The target is a DUF1444 domain-containing protein from Chloroflexales bacteria, and the sequence used here may be just one domain of it.

Target sequence: MREYPIFDELRQRVYPMLKPIQLLVAVRERKLPMIVYRPFLADLIITYVIDEQASIAYLNEDHLERWELAEHDLHTTAIDNLRERTEEKTSYTIAGEGASRLLIYNTLDGFDATRLLLPKLLERHRIDFPGQIVIGIPNRDFLIAFSDADREILTNIAHQIQLDAAQRDHGLTDQLFTLRGGQIREYEWE

Its binding site brings together a helix, hydrophobic side chains on β-strands, and neighbouring loops. The binder is a nanobody, numbered sequentially along its chain rather than by an antibody scheme.

Starting nanobody: QVQLVESGGALVQPGGSLRLSCAASGFNFGFSIMRWYRQAPGKEREWVAGIIVVAGITKYEDSVKGRFTISRDDARNTVYLQMNSLKPEDTAVYYCAKTDLSQPPGSPEYWGQGTQVTVSS

In silico complex, binder last:
């Protein structure tokens, strides 16, 4: 039996995961092989993980070398797996209406916030939100989409996102995002 | 463990006021919908008021609009129902309920034990 599985054995269980950039400091301090990552917005990075049901394992540069796998191919595989999982198995919650409409990914599968990396799927909901669609990912297990059409509602949700990012396990960011030109961008207050 | 504890129910005269409290724990209060229901003797439980906590958006059943106000205290994870201009038909057991928007759909629904409000001269 091999010490490491081959990539084809793991391919279906590879997913992206958004993490704070501070994870790189921890890897460096432990003198481990550097994890595979891409910079993202808001001091976040995209990492790549193997989903093992009870745990996750980060992919590192040694895995790419052993598998002779290009980083781009890892990224594409991971994103495609998350998209397929989201389309086939993932529900979302709707609450409120009009300017108070909320759309929430809250499955607790470890990838709720990481669905921010699926702008095409998020875009299909855009027409349901007056003004700009605004998206928060205060922690790993929560993605919330809402509207900026009502300033008081926007301010209240942004404040709660700030609190959750600071207080909850697996905190990510209090930065807000939006869809512009089919892509995720940082949301700018007016 | 999810817990909802209602308090503040009492006997009051018509035209009086009461403030009910629902202390909440064991779930993401900020990203929840909190509701008050009531059940009068021999009647079905009916919705009274609700708040989407994070958005601060409130809704009321028509017969209580202008008399009842739902509010929250995020620091204490508590929802209030301020009841003014009370009428005999407001007599009921009042229940607090929650929907935790940070949990998957179909999660168990939780109710408090209720608090009795009696409006009688």
């Amino acid at each position: 039996m091999r010490e490491y599985p081959i990539f084809d054995e793991l391919r279906q269980r590879v997913y992206p995961m958004l993490k704070p950039i501070q994870l790189l400091v921890a890897v460096r301090e432990r003198k481990l092989p550097m994890i595979v990552y891409r910079p993202f917005l808001a001091d976040l990075i995209i990492t790549y993980v193997i989903d093992e049901q009870a745990s996750i394992a980060y992919l590192n540069e040694d895995h790419l070398e052993r598998w002779e796998l290009a980083e781009h191919d890892l990224h594409t595989t991971a994103i495609d797996n998350l998209r397929e999982r989201t389309e086939e198995k993932t529900s979302y919650t709707i609450a409120g209406e009009g300017a108070s409409r909320l759309l929430i990914y809250n499955t607790l599968d470890g990838f709720d916030a990481t669905r921010l990396l699926l702008p095409k799927l998020l875009e299909r909901h855009r027409i349901d939100f007056p003004g700009q669609i605004v998206i928060g990912i205060p922690n790993r297990d929560f993605l919330i989409a809402f509207s900026d059409a009502d300033r008081e509602i926007l301010t209240n949700i942004a404040h709660q996102i700030q609190l959750d990012a600071a207080q909850r396990d697996h905190g990510l960011t209090d930065q807000l995002f939006t869809l512009r030109g089919g892509q995720i961008r940082e949301y700018e207050w007016e | 463990q999810v817990q909802l504890v209602e308090s503040g129910g009492a006997l009051v005269q018509p035209g009086g006021s009461l403030r009910l409290s629902c202390a909440a724990s064991g779930f993401n209060f900020g990203f929840s919908i909190m509701r008050w229901y009531r059940q009068a003797p021999g009647k079905e439980r009916e919705w009274v008021a609700g708040i989407i906590v994070v958005a601060g958006i409130t809704k009321y059943e028509d017969s209580v609009k202008g008399r009842f106000t739902i509010s929250r205290d995020d620091a204490r994870n508590t929802v209030y129902l301020q009841m003014n201009s009370l009428k005999p038909e407001d007599t009921a057991v009042y229940y607090c309920a929650k929907t935790d928007l940070s949990q998957p759909p179909g999660s168990p629904e939780y109710w408090g034990q209720g608090t009795q409000v009696t409006v009688s001269s």

All structures and outcomes here are predicted rather than measured, and real binding may differ.

At the start, the binder's CDR1 rests Phe31 against the target's Phe142, Ile144, Gln160 and Asp164. CDR2 places Val54 on the target's helix and Ile57 by target Ser100 and Ile153, while binder Lys59 pairs with target Glu97. CDR3 runs past the target's Asn106.

The first variant carries Leu101→Ile in CDR3. The leucine lies against target strand residues Ala95 and Ile104, and makes a backbone hydrogen bond to target Asn106. In silico, the variant's affinity declines relative to the starting design, which remains the incumbent, the best design so far. The model cannot place the variant reliably. Isoleucine is just as hydrophobic, so shape is the likely problem: it branches closer to the backbone.

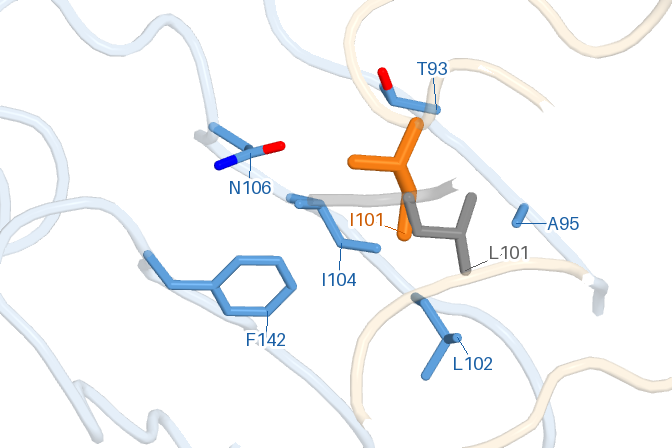
Leu101→Ile near target Ala95, Ile104 and Asn106, with the old side chain gray, the new one orange and target residues blue. These views use one predicted model apiece and draw its polar contacts as dashes; the description keeps to bonds found in a majority of the models.

Next comes Ala55→Met + Ser102→Ile. In CDR2, Ala55 grazes the target helix at Ile153 and Asn156; in CDR3, Ser102 rests on target Phe142. This variant is one to drop, as it is predicted to bind worse. No dependable binding position emerges. Either larger side chain might crowd the interface, but their effects cannot be separated.

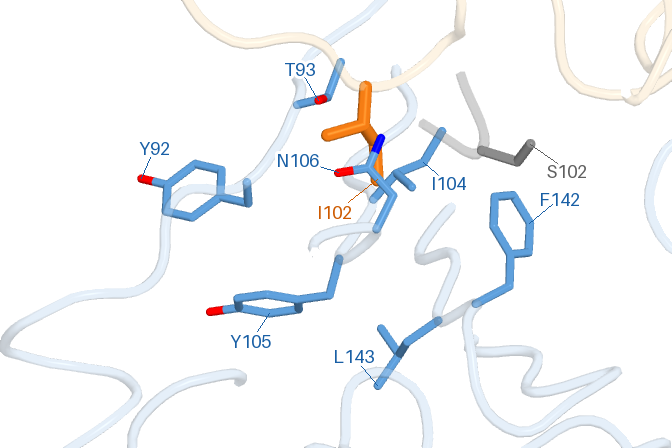
Ser102→Ile laid onto the incumbent's pose, near target Ile104, Asn106 and Phe142.

Gln103→Asn shortens a CDR3 residue that has a backbone hydrogen bond to target Asn106. From what the model says, the mutation likely diminishes binding, and it is discarded. The variant's placement is uncertain, so contacts offer no explanation. Asparagine's different backbone preferences may disturb the loop.

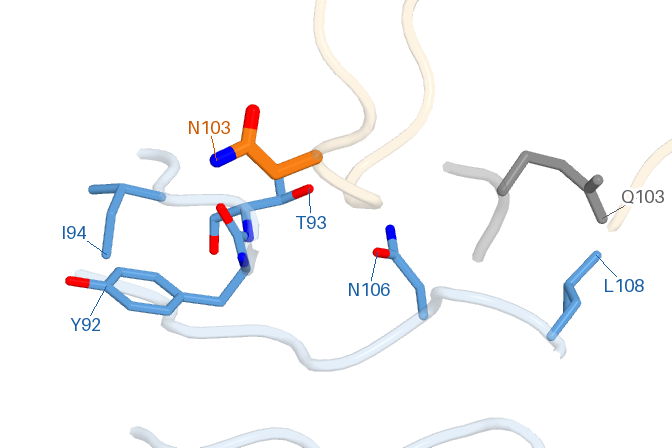
Gln103→Asn laid onto the incumbent's pose, near target Thr93, Asn106 and Leu108.

Thr99→Ser removes a methyl group from a CDR3 residue with no lasting target contact. Provided this mutation is present, the binder's hold is expected to tighten greatly, and the variant becomes the incumbent.

Ser99 makes no steady contact either, but the interface adjusts elsewhere. Binder Asn28 moves its hydrogen bond from target Asp164 to Gln160, and binder Phe31 trades target Ile144 for Ile161. Binder Val54 gains target Asn156, while binder Ile57 leaves target Ile153. The benefit appears indirect: a smaller residue at the base of CDR3 may let the loops settle better against the helix.

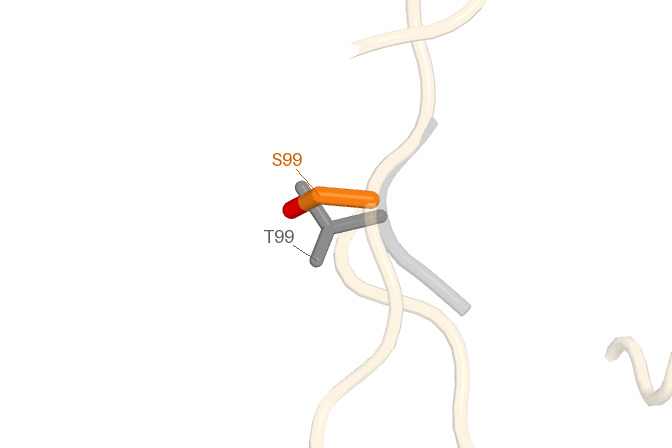
Thr99→Ser with the old binder laid onto the new pose and no target residue close enough to draw.

With Ser99 carried forward, the next variant is Gly30→Arg + Ile57→Val + Ser102→Val. Gly30 in CDR1 skims target Gln160, binder Ile57 nestles among target Ala95, Gly96, Ser100 and Leu102, and binder Ser102 meets target Phe142. With these mutations, the binder is predicted to grip far worse, so the incumbent stays. The model finds no convincing arrangement. Valine at 57 may underfill its patch, though either other mutation could be responsible.

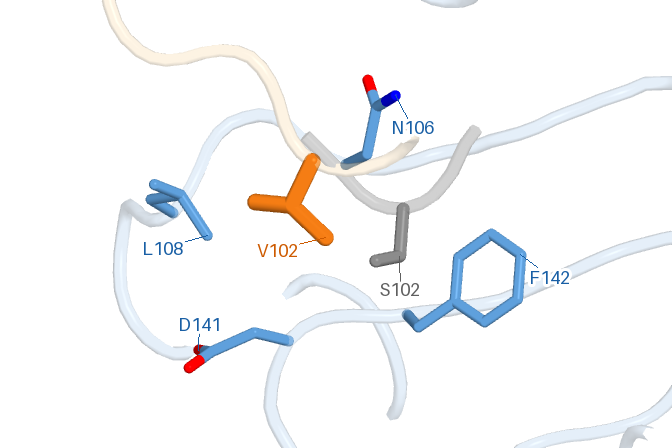
Ser102→Val laid onto the incumbent's pose, near target Asn106, Leu108 and Phe142.

Gly30→Arg + Pro105→Leu alters two lightly engaged binder residues: Gly30 beside target Gln160, and CDR3's Pro105, which brushes target Thr93 and Asn106. In silico, affinity falls far below the incumbent's, and neither mutation is kept. There is no trustworthy pose to inspect. Glycine permits unusual backbone angles and proline restricts the backbone, so either could shape a loop while touching little.

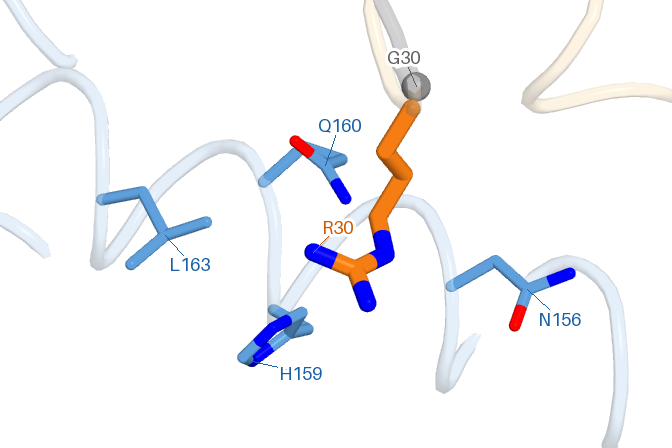
Gly30→Arg laid onto the incumbent's pose, near target His159, Gln160 and Leu163.

Gly30→Tyr + Ala55→Ile enlarges the binder's glycine near target Gln160 and its alanine, which now lies against target Leu102. The verdict is to drop it, with much weaker binding predicted. The complex is too uncertain to read, but one or both positions may lack room for a bulky side chain.

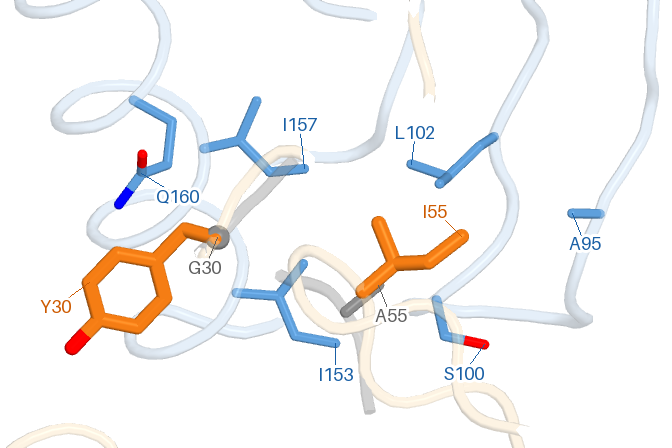
Gly30→Tyr + Ala55→Ile laid onto the incumbent's pose, near target Leu102, Ile153, Ile157 and Gln160.

Ser102→Arg + Gln103→Arg puts two positive charges into CDR3, where the serine contacts target Phe142 and the glutamine has its backbone bond to target Asn106. From what the model says, the pair likely enhances binding, and both join Ser99 in the new incumbent.

Binder Arg102 still lies on target Phe142 and adds a salt bridge to target Asp164, which binder Phe31 no longer touches. Binder Arg103 preserves the backbone bond. Arginine can lay its long chain across an aromatic ring and still reach a carboxylate, a plausible source of the gain, although neither mutation is tested alone.

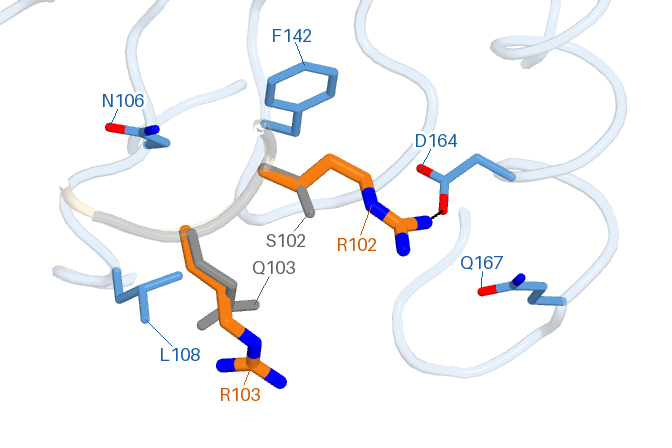
Ser102→Arg + Gln103→Arg near target Asn106, Phe142 and Asp164.

Ile33→Val + Arg102→Ser + Arg103→Asn trims a CDR1 residue with no steady target contact and replaces both arginines, which engage target Phe142, Asp164 and Asn106. With all three present, the hold is expected to loosen sharply, and the incumbent stands. No reliable complex is predicted. Serine cannot form the salt bridge, and asparagine at 103 has already fared poorly alone, so both are suspects.

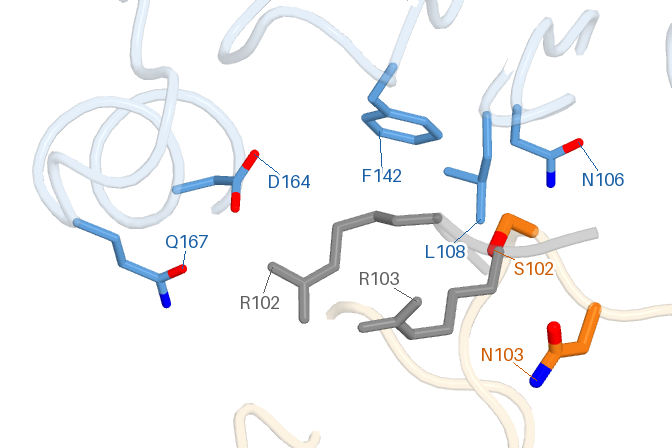
Arg102→Ser + Arg103→Asn laid onto the incumbent's pose, near target Asn106, Phe142 and Asp164.

Gly30→Ser + Arg102→Ser + Pro105→Ser replaces the salt-bridging arginine, the glycine grazing target Gln160, and the proline grazing target Thr93 and Asn106. With these serines, the modelled binder grips far worse and is set aside.

The pose shifts. Binder Ser30 hydrogen-bonds to target Gln160, binder Ser102 makes a backbone bond to target Thr93, and binder Ser105 has no steady partner. The binder's Phe31, Val54 and Ile57 lose target Gln160, Asn156 and Ala95, respectively. The new contacts apparently fail to repay the lost packing and salt bridge.

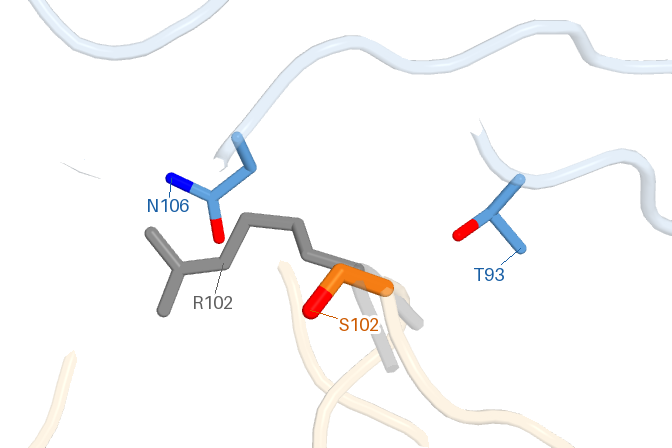
Arg102→Ser near target Thr93 and Asn106, with the old binder laid onto the new pose.

Gly30→Tyr + Arg102→Lys + Arg103→Gly changes the binder residues facing target Gln160, Phe142, Asp164 and Asn106. In silico, affinity declines steeply, leaving the incumbent in place. The model cannot settle on a binding position. Lysine keeps a positive charge at 102, but that does not suffice here; tyrosine's bulk or glycine's flexibility could also be the cause.

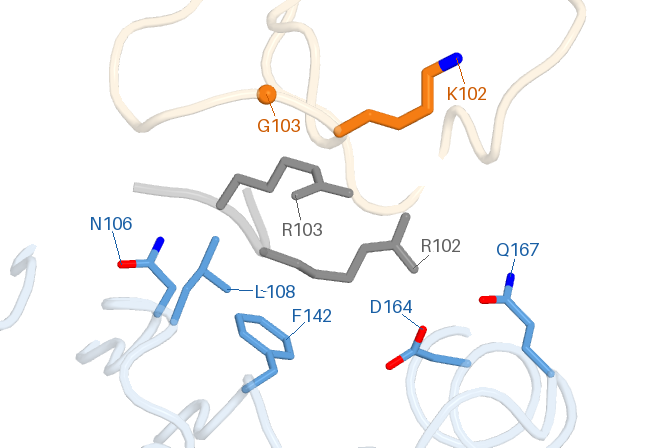
Arg102→Lys + Arg103→Gly laid onto the incumbent's pose, near target Asn106, Phe142 and Asp164.

Asn28→Thr + Ile33→Val + Gly56→Ser spans CDR1 and CDR2. Of the three old residues, only Asn28 has a steady contact, its hydrogen bond to target Gln160. This variant is a keeper: it is predicted to bind better and becomes the incumbent.

None of the new residues steadily touches the target, but binder Val54 gains a backbone hydrogen bond to target Asn156. The loops may be better seated, though no single mutation can take credit. The bond from position 28 seems dispensable.

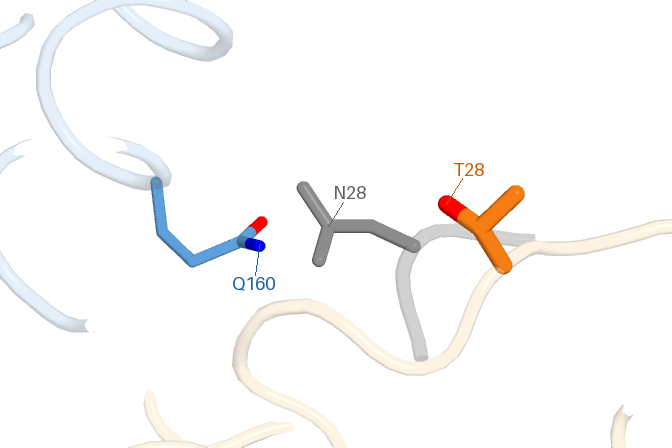
Asn28→Thr beside target Gln160.

On that background comes Gly30→Ser + Leu101→Tyr + Arg102→Tyr. The glycine skims target Gln160, the leucine engages target Ile104 and Asn106, and the arginine spans target Phe142 and Asp164. From what the model says, the combination likely diminishes binding greatly, and it is rejected. Its placement is unresolved. Two aromatic rings may crowd CDR3, and tyrosine cannot replace the arginine's charge.

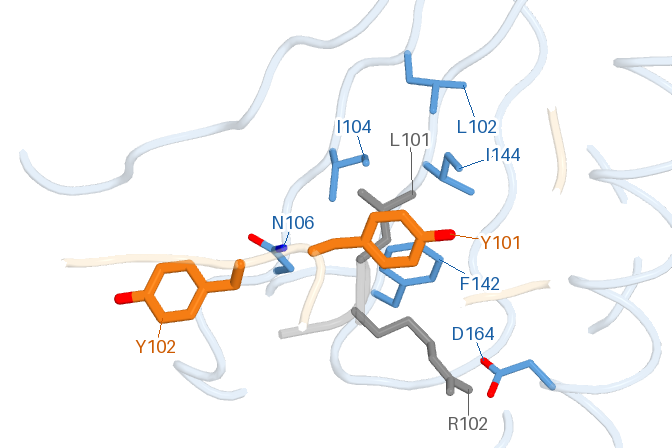
Leu101→Tyr + Arg102→Tyr laid onto the incumbent's pose, near target Ile104, Phe142 and Asp164.

Ser56→Gly + Arg102→Ser + Arg103→Gly reverts a CDR2 residue without steady contacts and removes the arginines at target Phe142, Asp164 and Asn106. Given these mutations, the predicted hold loosens markedly, so the incumbent is retained.

The binder shifts. Its Ser102 now touches target Asn106 and hydrogen-bonds to that residue's backbone, while its Gly103 loses steady contact. Despite some new packing elsewhere, binder Val54 loses packing against target Asn156, and binder Ile57 leaves target Ala95 and Gly96. The arginines may help position the whole interface.

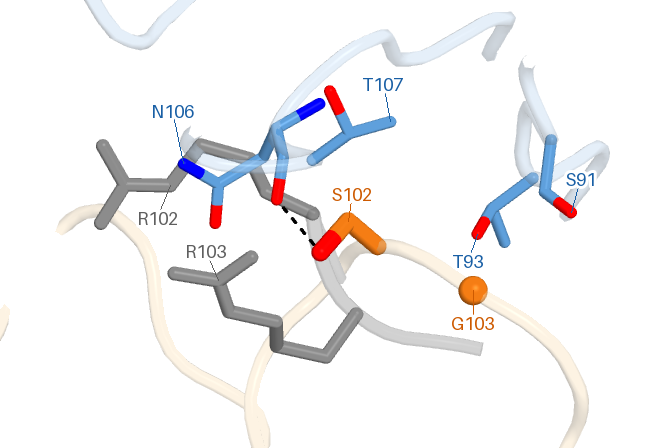
Arg102→Ser + Arg103→Gly near target Thr93, Asn106 and Thr107, with the old binder laid onto the new pose.

Phe31→Met + Arg102→Ser + Pro104→Arg replaces the binder's ring against target Phe142, Gln160 and Ile161, its salt bridge to target Asp164, and its CDR3 proline against target Thr107 and Leu108. With these mutations, the computed grip is far weaker, and the variant is dropped. No credible pose results. Exchanging two rigid packing groups for flexible chains probably compounds the loss of the salt bridge.

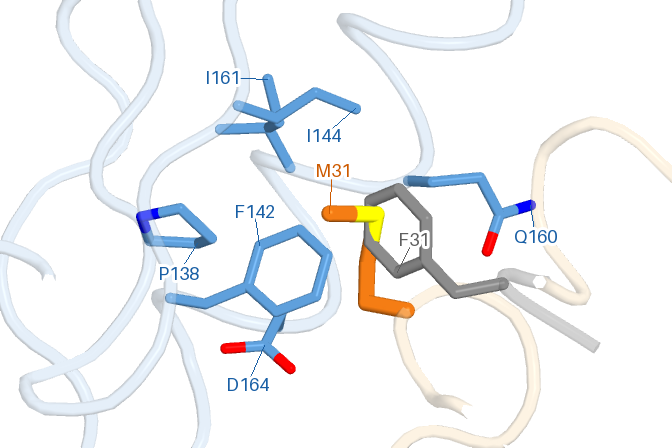
Phe31→Met among target Phe142, Ile144, Gln160 and Ile161.

The best design overall carries Asn28→Thr + Ile33→Val + Gly56→Ser + Thr99→Ser + Ser102→Arg + Gln103→Arg. It is predicted to bind far better than the starting nanobody, and its interface is modelled with confidence.

Final nanobody: QVQLVESGGALVQPGGSLRLSCAASGFTFGFSVMRWYRQAPGKEREWVAGIIVVASITKYEDSVKGRFTISRDDARNTVYLQMNSLKPEDTAVYYCAKSDLRRPPGSPEYWGQGTQVTVSS

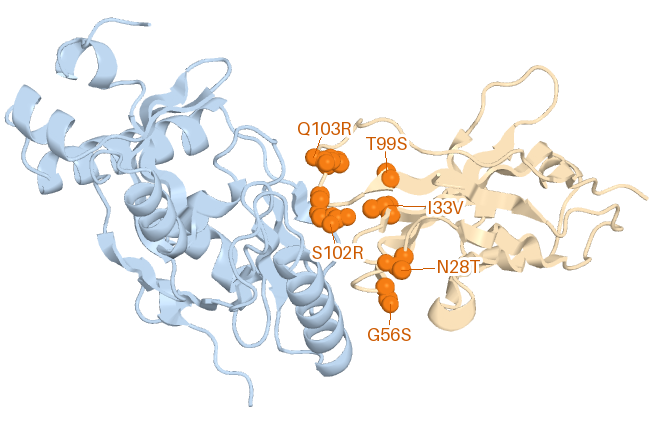
The final complex, with the target pale blue, the binder pale orange and side chains that differ from the start as orange spheres.

For this target, the predictions favor close hydrophobic packing supported by backbone hydrogen bonds and a well-placed charge. In CDR1, that means aromatic Phe31 against target Phe142 and Ile161. In CDR2, it means aliphatic side chains: Val54 on the target helix, and small Ala55 alongside Ile57 at target Leu102. In CDR3, they favor leucine at 101 on target Ile104, arginine at 102 spanning target Phe142 and Asp164, and proline at 104 against target Thr107 and Leu108, with binder Leu101 and Arg103 making backbone bonds to target Asn106. Behind the interface, serine at binder position 99 gives the one gain traceable to a single mutation.

The predictions disfavor isoleucine at binder position 101 and asparagine at 103. Less certainly, because these changes come only in combinations, they argue against replacing the binder's Gly30 or CDR3 prolines, enlarging its Ala55, putting glycine at its position 103, or giving up its Arg102.